Swapping residues in a minibinder against an enterococcal Ig domain

The target is a bacterial Ig domain-containing protein from Enterococcus, possibly a single domain of it: MTVTVTADCPDGATSARAYKDGRNFGTAYIVDGKVTKTFAEISEGDTHVYGLSVFYDDVESEIAEIEFTAIVETKILTVDEYVPGTSTWVTGTYQGTLVEKVGLYINGERIYSVPISQADPPNFEYYRKGLLATDVVKVYIADKDDKELDQADVPIKQEEKLEEAK

The starting design is this 80-residue minibinder: NMEKFIEKVEKLIEKGDFDKVYEELEKEIEKEDDEEFLNIIKQMIRHLERYKKNPGGNEEALKALLKIFMELLKEKVKKQ

Co-folded model of the target and the binder:
Amino acid sequence: MTVTVTADCPDGATSARAYKDGRNFGTAYIVDGKVTKTFAEISEGDTHVYGLSVFYDDVESEIAEIEFTAIVETKILTVDEYVPGTSTWVTGTYQGTLVEKVGLYINGERIYSVPISQADPPNFEYYRKGLLATDVVKVYIADKDDKELDQADVPIKQEEKLEEAK
Amino acid sequence: NMEKFIEKVEKLIEKGDFDKVYEELEKEIEKEDDEEFLNIIKQMIRHLERYKKNPGGNEEALKALLKIFMELLKEKVKKQ
């Protein structure tokens, strides 16, 4: 993942420098009165001290520093529509490296979770046929210890009518 | 019965004979009426299919995952 650090640029600064954990990390950029650096290849959960300095010609300012832990918000990103009578899987996408399991709530009852295979992009699949348009269904994602990390409504298609048609 | 099925499949998983695991899971689907057992078995089959389509898959990771599913089956049997 990336971490972007920005600060207001003082008047008269001619260039800028970035730091990570006290080490020179190359040029930072002055754009529209801001000093900006994007740090690449940061692992989720890593804590680093990020720094920015500016130059007045060849004279470097003090380094402005911030300690920051890079966290990707663990959450469900999408949940595919479930079609009663047709769908047999609850599917969707998520983010967060702690996610290892997926489960359902059906009408308020927690149904056991199952492991997720790693994939790119991260996605979940939960086998469940026979859900009805009248069911209230939520999907949840959990960590390796089955601790729930997020949940979302499963959209269920509402076009089904009482069997008036064929 | 489910207990004998579980024992057989666990031995196949430990050997890494995933083709036979797949075959046994498919046979059991045809016999099984319990929705929770079917849900677990369908999940296992799906993971095996994904592994087969992606030959760069990690065998030890697949074994560990399948063992988790086998524990879910055992828990279901105990509650019956």

All structures and effects on binding described here come from computation, and none has been measured in an experiment.

What does L38D, in the binder's third helix, do to the starting design? It is predicted to strengthen binding. The leucine has no lasting contact with the target, whereas the aspartate forms a salt bridge with target K129, which plausibly explains the gain. Elsewhere, binder L72 settles against target Y112, and binder E36 loses its backbone hydrogen bond to that tyrosine. This variant becomes the parent, the design on which further swaps are made.

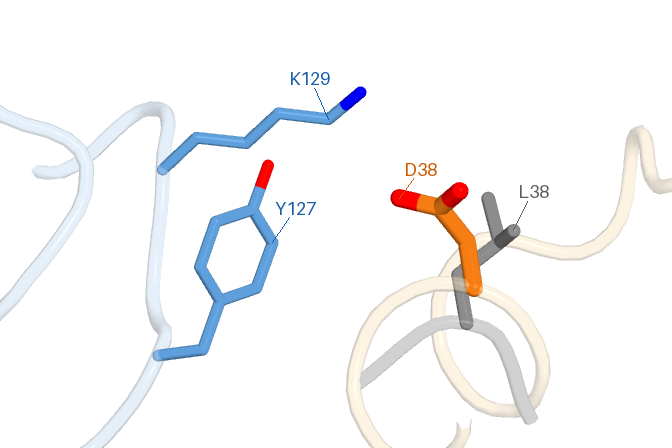
L38D is shown near target Y127 and K129, with the old side chain gray, the new one orange and the target's residues blue. In every panel, a dashed line is a polar contact in that particular model; the text follows the consensus of the predictions, so the two can differ.

How does the parent respond to E36D+N39L+R46I? Computed binding goes down sharply, and the variant has no reliable bound structure. In the parent, E36 only grazes target Y112, N39 rests on target Y127, and R46 lies against target W89 and E125, forming a salt bridge with the latter. Isoleucine cannot supply that charge, making it a likely culprit, though the three swaps are not separated here.

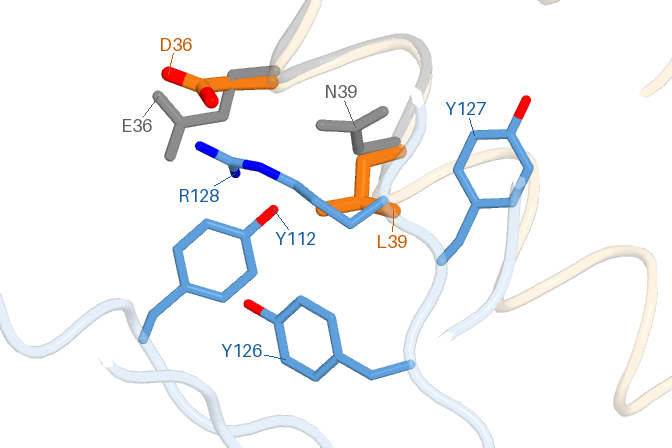
N39L and E36D are overlaid on the parent's pose, with target Y112, Y126, Y127 and R128.

What comes of K42L+I68L? The pair is predicted to diminish binding greatly, leaving the binder's placement uncertain. Binder K42 normally leans on target Y127, while I68, in the fourth helix, meets target P115. Leucine is shorter than lysine and branches differently from isoleucine, so either fit could suffer.

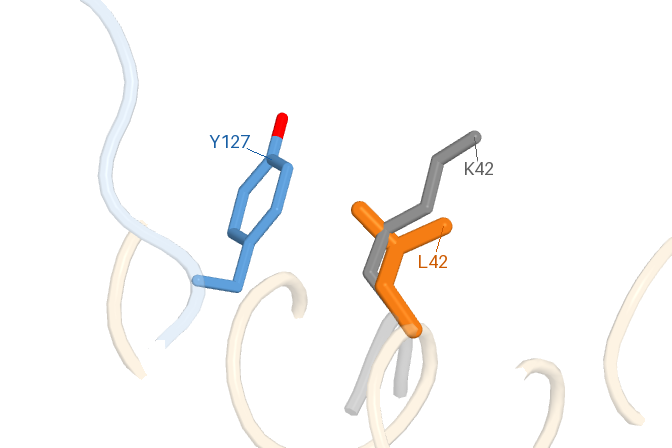
K42L is shown beside target Y127.

What happens with R46S alone? Computed binding drops steeply, and no dependable complex emerges. Serine has neither the length to lie along target W89 nor the charge to pair with target E125. Since nothing else changes, this variant points directly to the arginine as a mainstay of the interface.

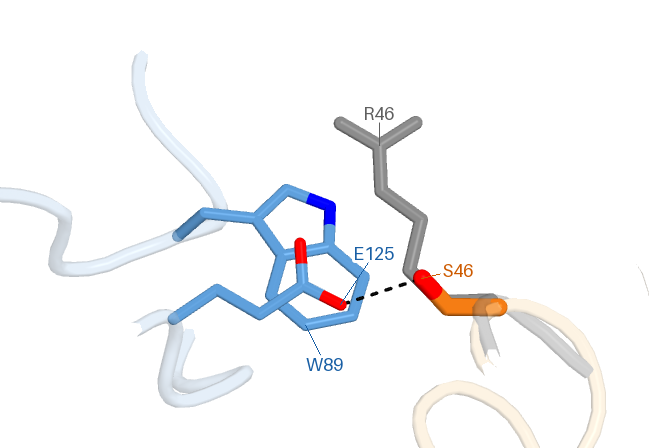
R46S is shown with target W89 and E125.

Where does E36D+I40V+K42Y leave the design? Computed binding stays about level, so the parent is kept. Binder V40 touches target Y112 as the isoleucine did, Y42 takes over the lysine's contact with target Y127, and D36 merely brushes target Y112 and R128. The salt bridge from binder D38 to target K129 disappears, as does the contact of binder L65 with target S117. Position 42 can apparently do without a positive charge, at least in this combination.

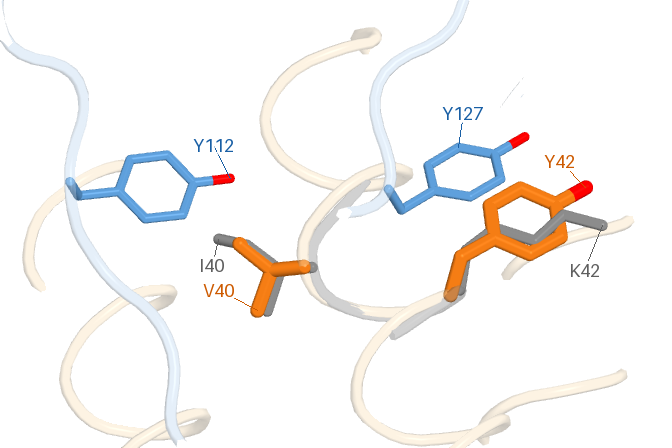
K42Y and I40V are shown with target Y112 and Y127.

How does K42M fare? It is predicted to weaken binding. Methionine still lies against target Y127. Binder E35 gains a salt bridge with target R128, and binder R50 reaches target S117 while L65 loses touch with it. These contacts do not readily explain the decline, but they show that keeping the contact with the tyrosine is not enough.

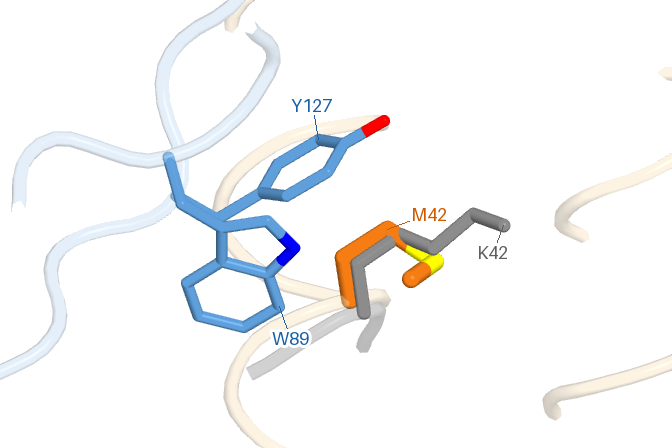
K42M is shown near target W89 and Y127.

What is the effect of K42I+Q43W? Computed binding goes down a long way, with no trustworthy docked arrangement. Besides replacing the lysine on target Y127, this variant alters binder Q43, which in the starting design nestles among target W89, V114 and Y127. A tryptophan may be too bulky for such an enclosed spot, although the isoleucine could share the blame.

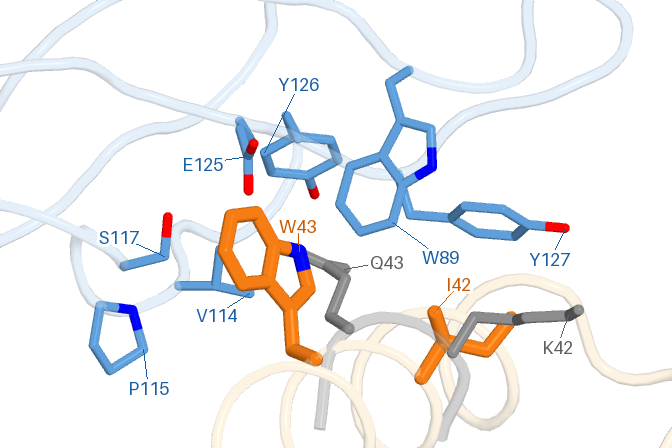
Q43W and K42I are shown among target W89, V114, P115, S117, E125, Y126 and Y127.

What does E36D do by itself? Computed binding is essentially unchanged, and the swap is not kept. Both acids only skim target Y112, so shortening the side chain has little to disturb. This suggests that the large loss with E36D+N39L+R46I comes from the other two swaps.

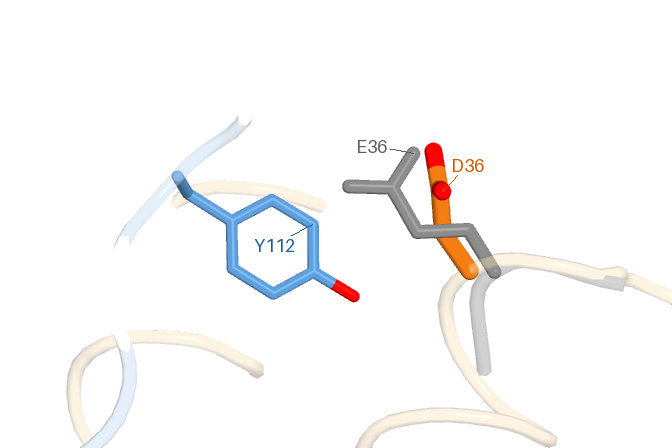
E36D is shown next to target Y112.

How does the design take L72V? The swap is predicted to weaken binding severely, and the binder no longer has a convincing position on the target. In the parent, L72 extends from the fourth helix to target Y112. Valine is also hydrophobic, but it is shorter and less favorable in a helix, so it may miss the ring or unsettle the binder's own packing.

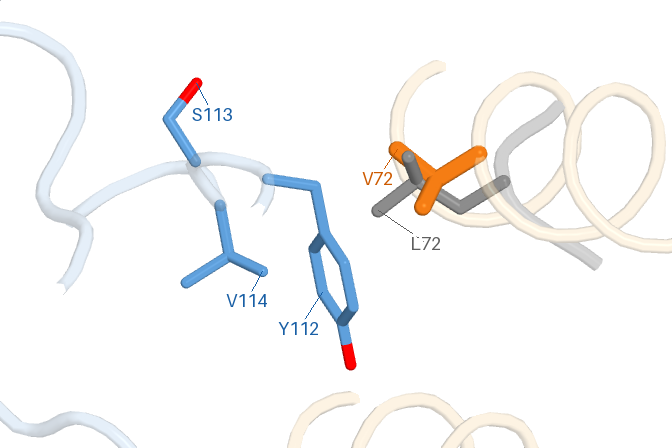
L72V is shown with target Y112, S113 and V114.

What follows from R46Q+L72M? Computed binding falls heavily, and the complex cannot be modelled with confidence. Glutamine retains some of the arginine's length but cannot form its salt bridge to target E125. Methionine puts a more flexible chain where leucine meets target Y112. Both positions have proved sensitive to single swaps, so either could be responsible.

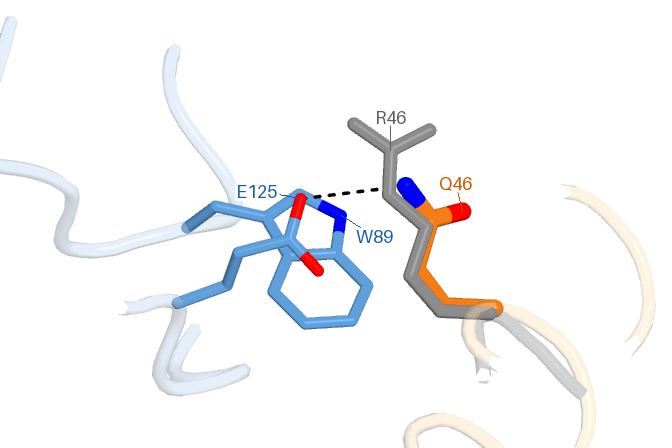
R46Q is shown beside target W89 and E125.

What about D38W+N39M? This pair is predicted to diminish binding drastically, with no well-defined bound structure. It removes the acid that pairs with target K129 and replaces the small amide resting on target Y127. Two larger, greasier side chains may crowd this partly charged region, but their separate effects are unknown.

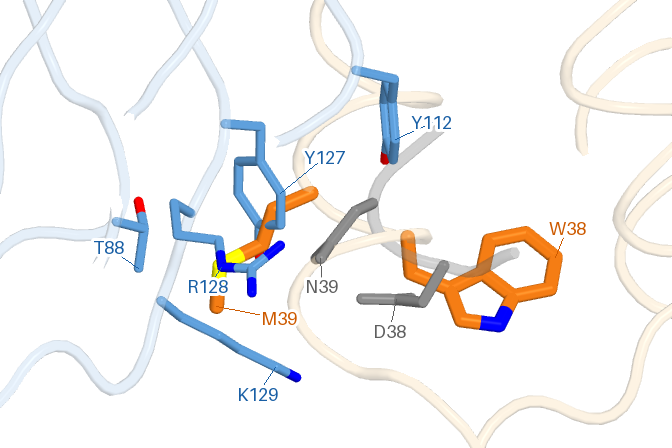
N39M and D38W are laid onto the parent's pose, near target T88, Y112, Y127, R128 and K129.

How does N39Y+K42Y+F69R turn out? Computed binding goes far down, and the docking becomes unreliable. Binder N39 and K42 both touch target Y127 in the parent, and F69 covers target V114 and P115. Since K42Y was tolerated in another combination, suspicion falls on crowding by Y39, or on R69 bringing a charge to a nonpolar patch.

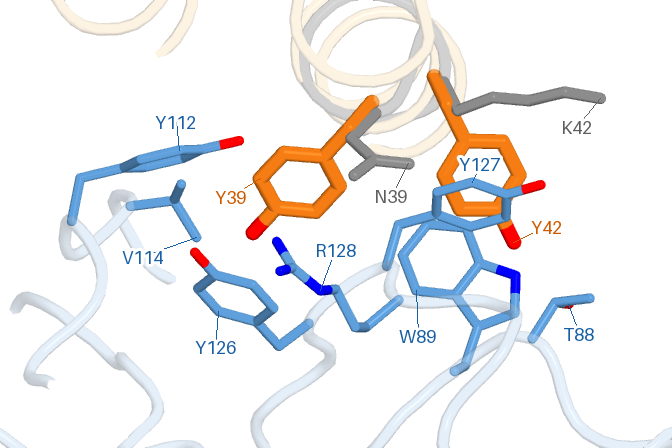
K42Y and N39Y are superimposed on the parent's pose, with target residues including W89, Y126 and Y127.

What results from Q43G+R46K+R50M? The variant is predicted to weaken binding greatly and yields no credible complex. Glycine strips away the side chain at binder position 43 and tends to loosen a helix. Lysine keeps the charge at 46 but lacks arginine's flat, hydrogen-bonding tip. Methionine cannot reproduce the hydrogen bond from binder R50 to target N123 or its salt bridge with target E125. Any of these could contribute.

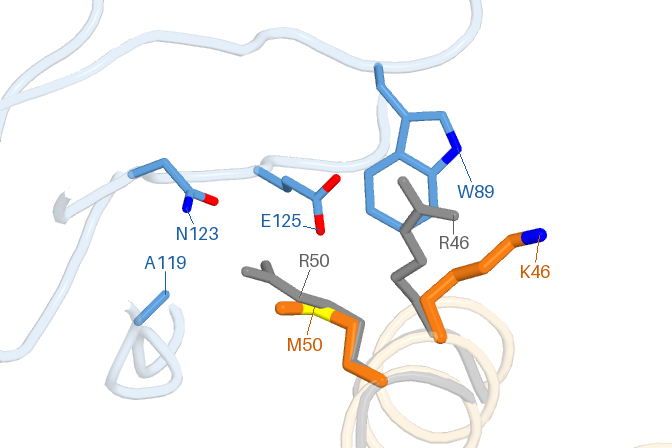
R50M and R46K are placed on the parent's pose, with target W89, A119, N123 and E125.

What does D38E+G57I do? It is predicted to boost binding. The longer acid keeps the salt bridge with target K129, and also lies against target Y127 and hydrogen-bonds to it. Binder Q43 now touches target Y126 and forms hydrogen bonds to the backbone of target E125 and Y127. Position 57, in a binder loop, makes no persistent target contact before or after. The new contacts suggest a snugger fit along the target's strand, though an indirect effect of I57 is possible. Both swaps pass into the new parent.

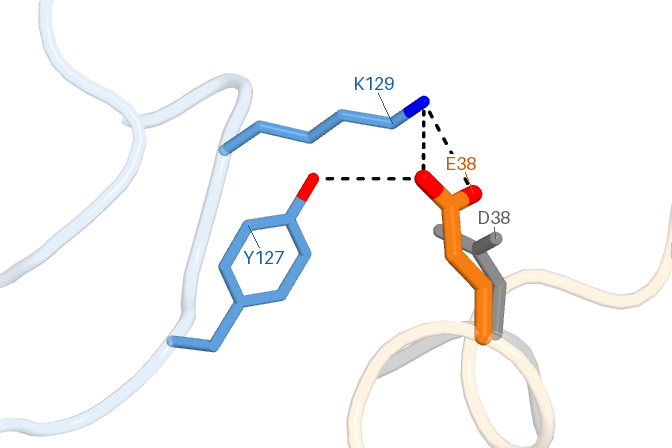
D38E is shown with target Y127 and K129.

How does this parent respond to E35S+E36F+K42A? Computed binding goes down. Binder E35 was only grazing target K129, and the serine has no stable contact. In this parent, E36 hydrogen-bonds to target Y112 and forms a salt bridge with target R128, whereas phenylalanine simply rests on Y112. A42 still touches target Y127, but binder Q43 loses its backbone hydrogen bonds and its contact with target Y126. The lost polar interactions probably account for the decline, which cannot be assigned to one swap.

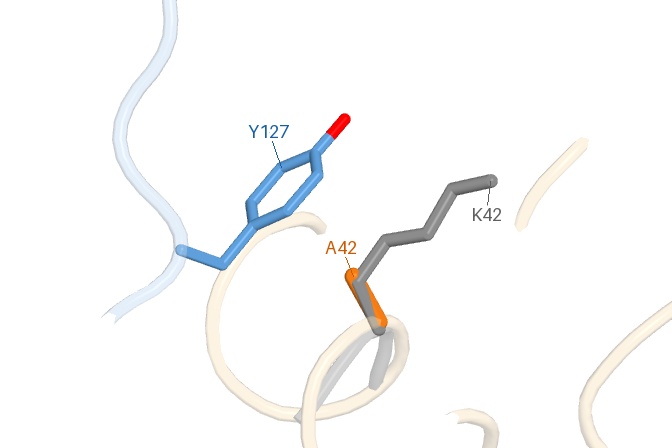
K42A is shown beside target Y127.

What happens with E38D+F69L+K76Q? Computed binding goes up. Binder L69 covers target V114 and P115 as the phenylalanine did, and Q76 lightly touches target Y112, where the lysine had no regular contact. Back as aspartate, position 38 loses its hold on target Y127 and K129, and binder L65 slips off target S117. The contacts do not explain the gain. Leucine may fit the nonpolar patch better, but no variant tests it alone. All three swaps are kept.

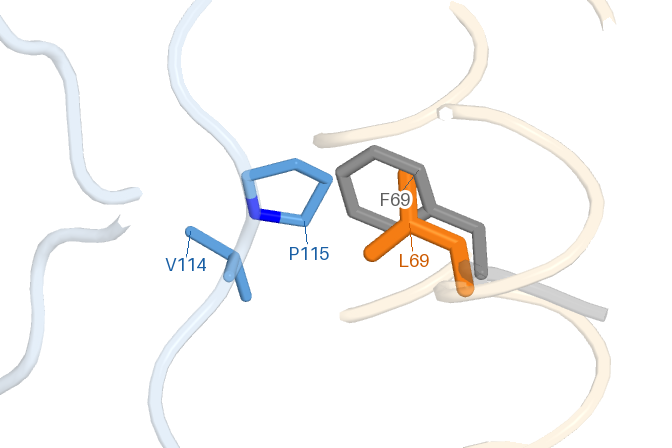
F69L is shown against target V114 and P115.

This variant is the best overall, carrying L38D+G57I+F69L+K76Q relative to the start. It has a confidently modelled interface and is predicted to bind far more strongly than the starting design.

Its sequence is: NMEKFIEKVEKLIEKGDFDKVYEELEKEIEKEDDEEFDNIIKQMIRHLERYKKNPGINEEALKALLKILMELLKEQVKKQ

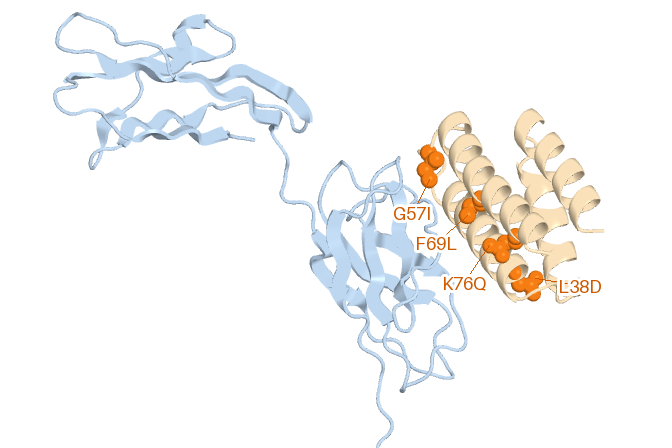
The whole final complex is shown with the target pale blue, the binder pale orange and the side chains that differ from the start as orange spheres.

The predictions favor a binder whose third helix presents long polar side chains to the target's strands. The clearest need is arginine at binder position 46, lying on target W89 and pairing with E125. Binder R50 also pairs with that glutamate and hydrogen-bonds to target N123. Binder Q43 bonds to the backbone of target E125 and Y127, while N39 and K42 rest on the latter. Binder H47 hydrogen-bonds to target S117 and the P115 backbone, though it is never varied.

Against the neighboring target loop, the predictions favor aliphatic side chains: binder L65, I68 and L69 around target P115, with L69 also on V114, and binder I40 and L72 on target Y112. Binder E36 adds a hydrogen bond to that tyrosine and a salt bridge with target R128. An acid is favored at binder position 38, although its salt bridge is absent from the best design.

The single swaps to avoid are R46S, L72V and, less severely, K42M. Every variant that replaces binder R46, N39 or Q43 or puts a charge at 69 is also predicted to bind much more weakly, though for the last three positions the evidence comes only from combined swaps.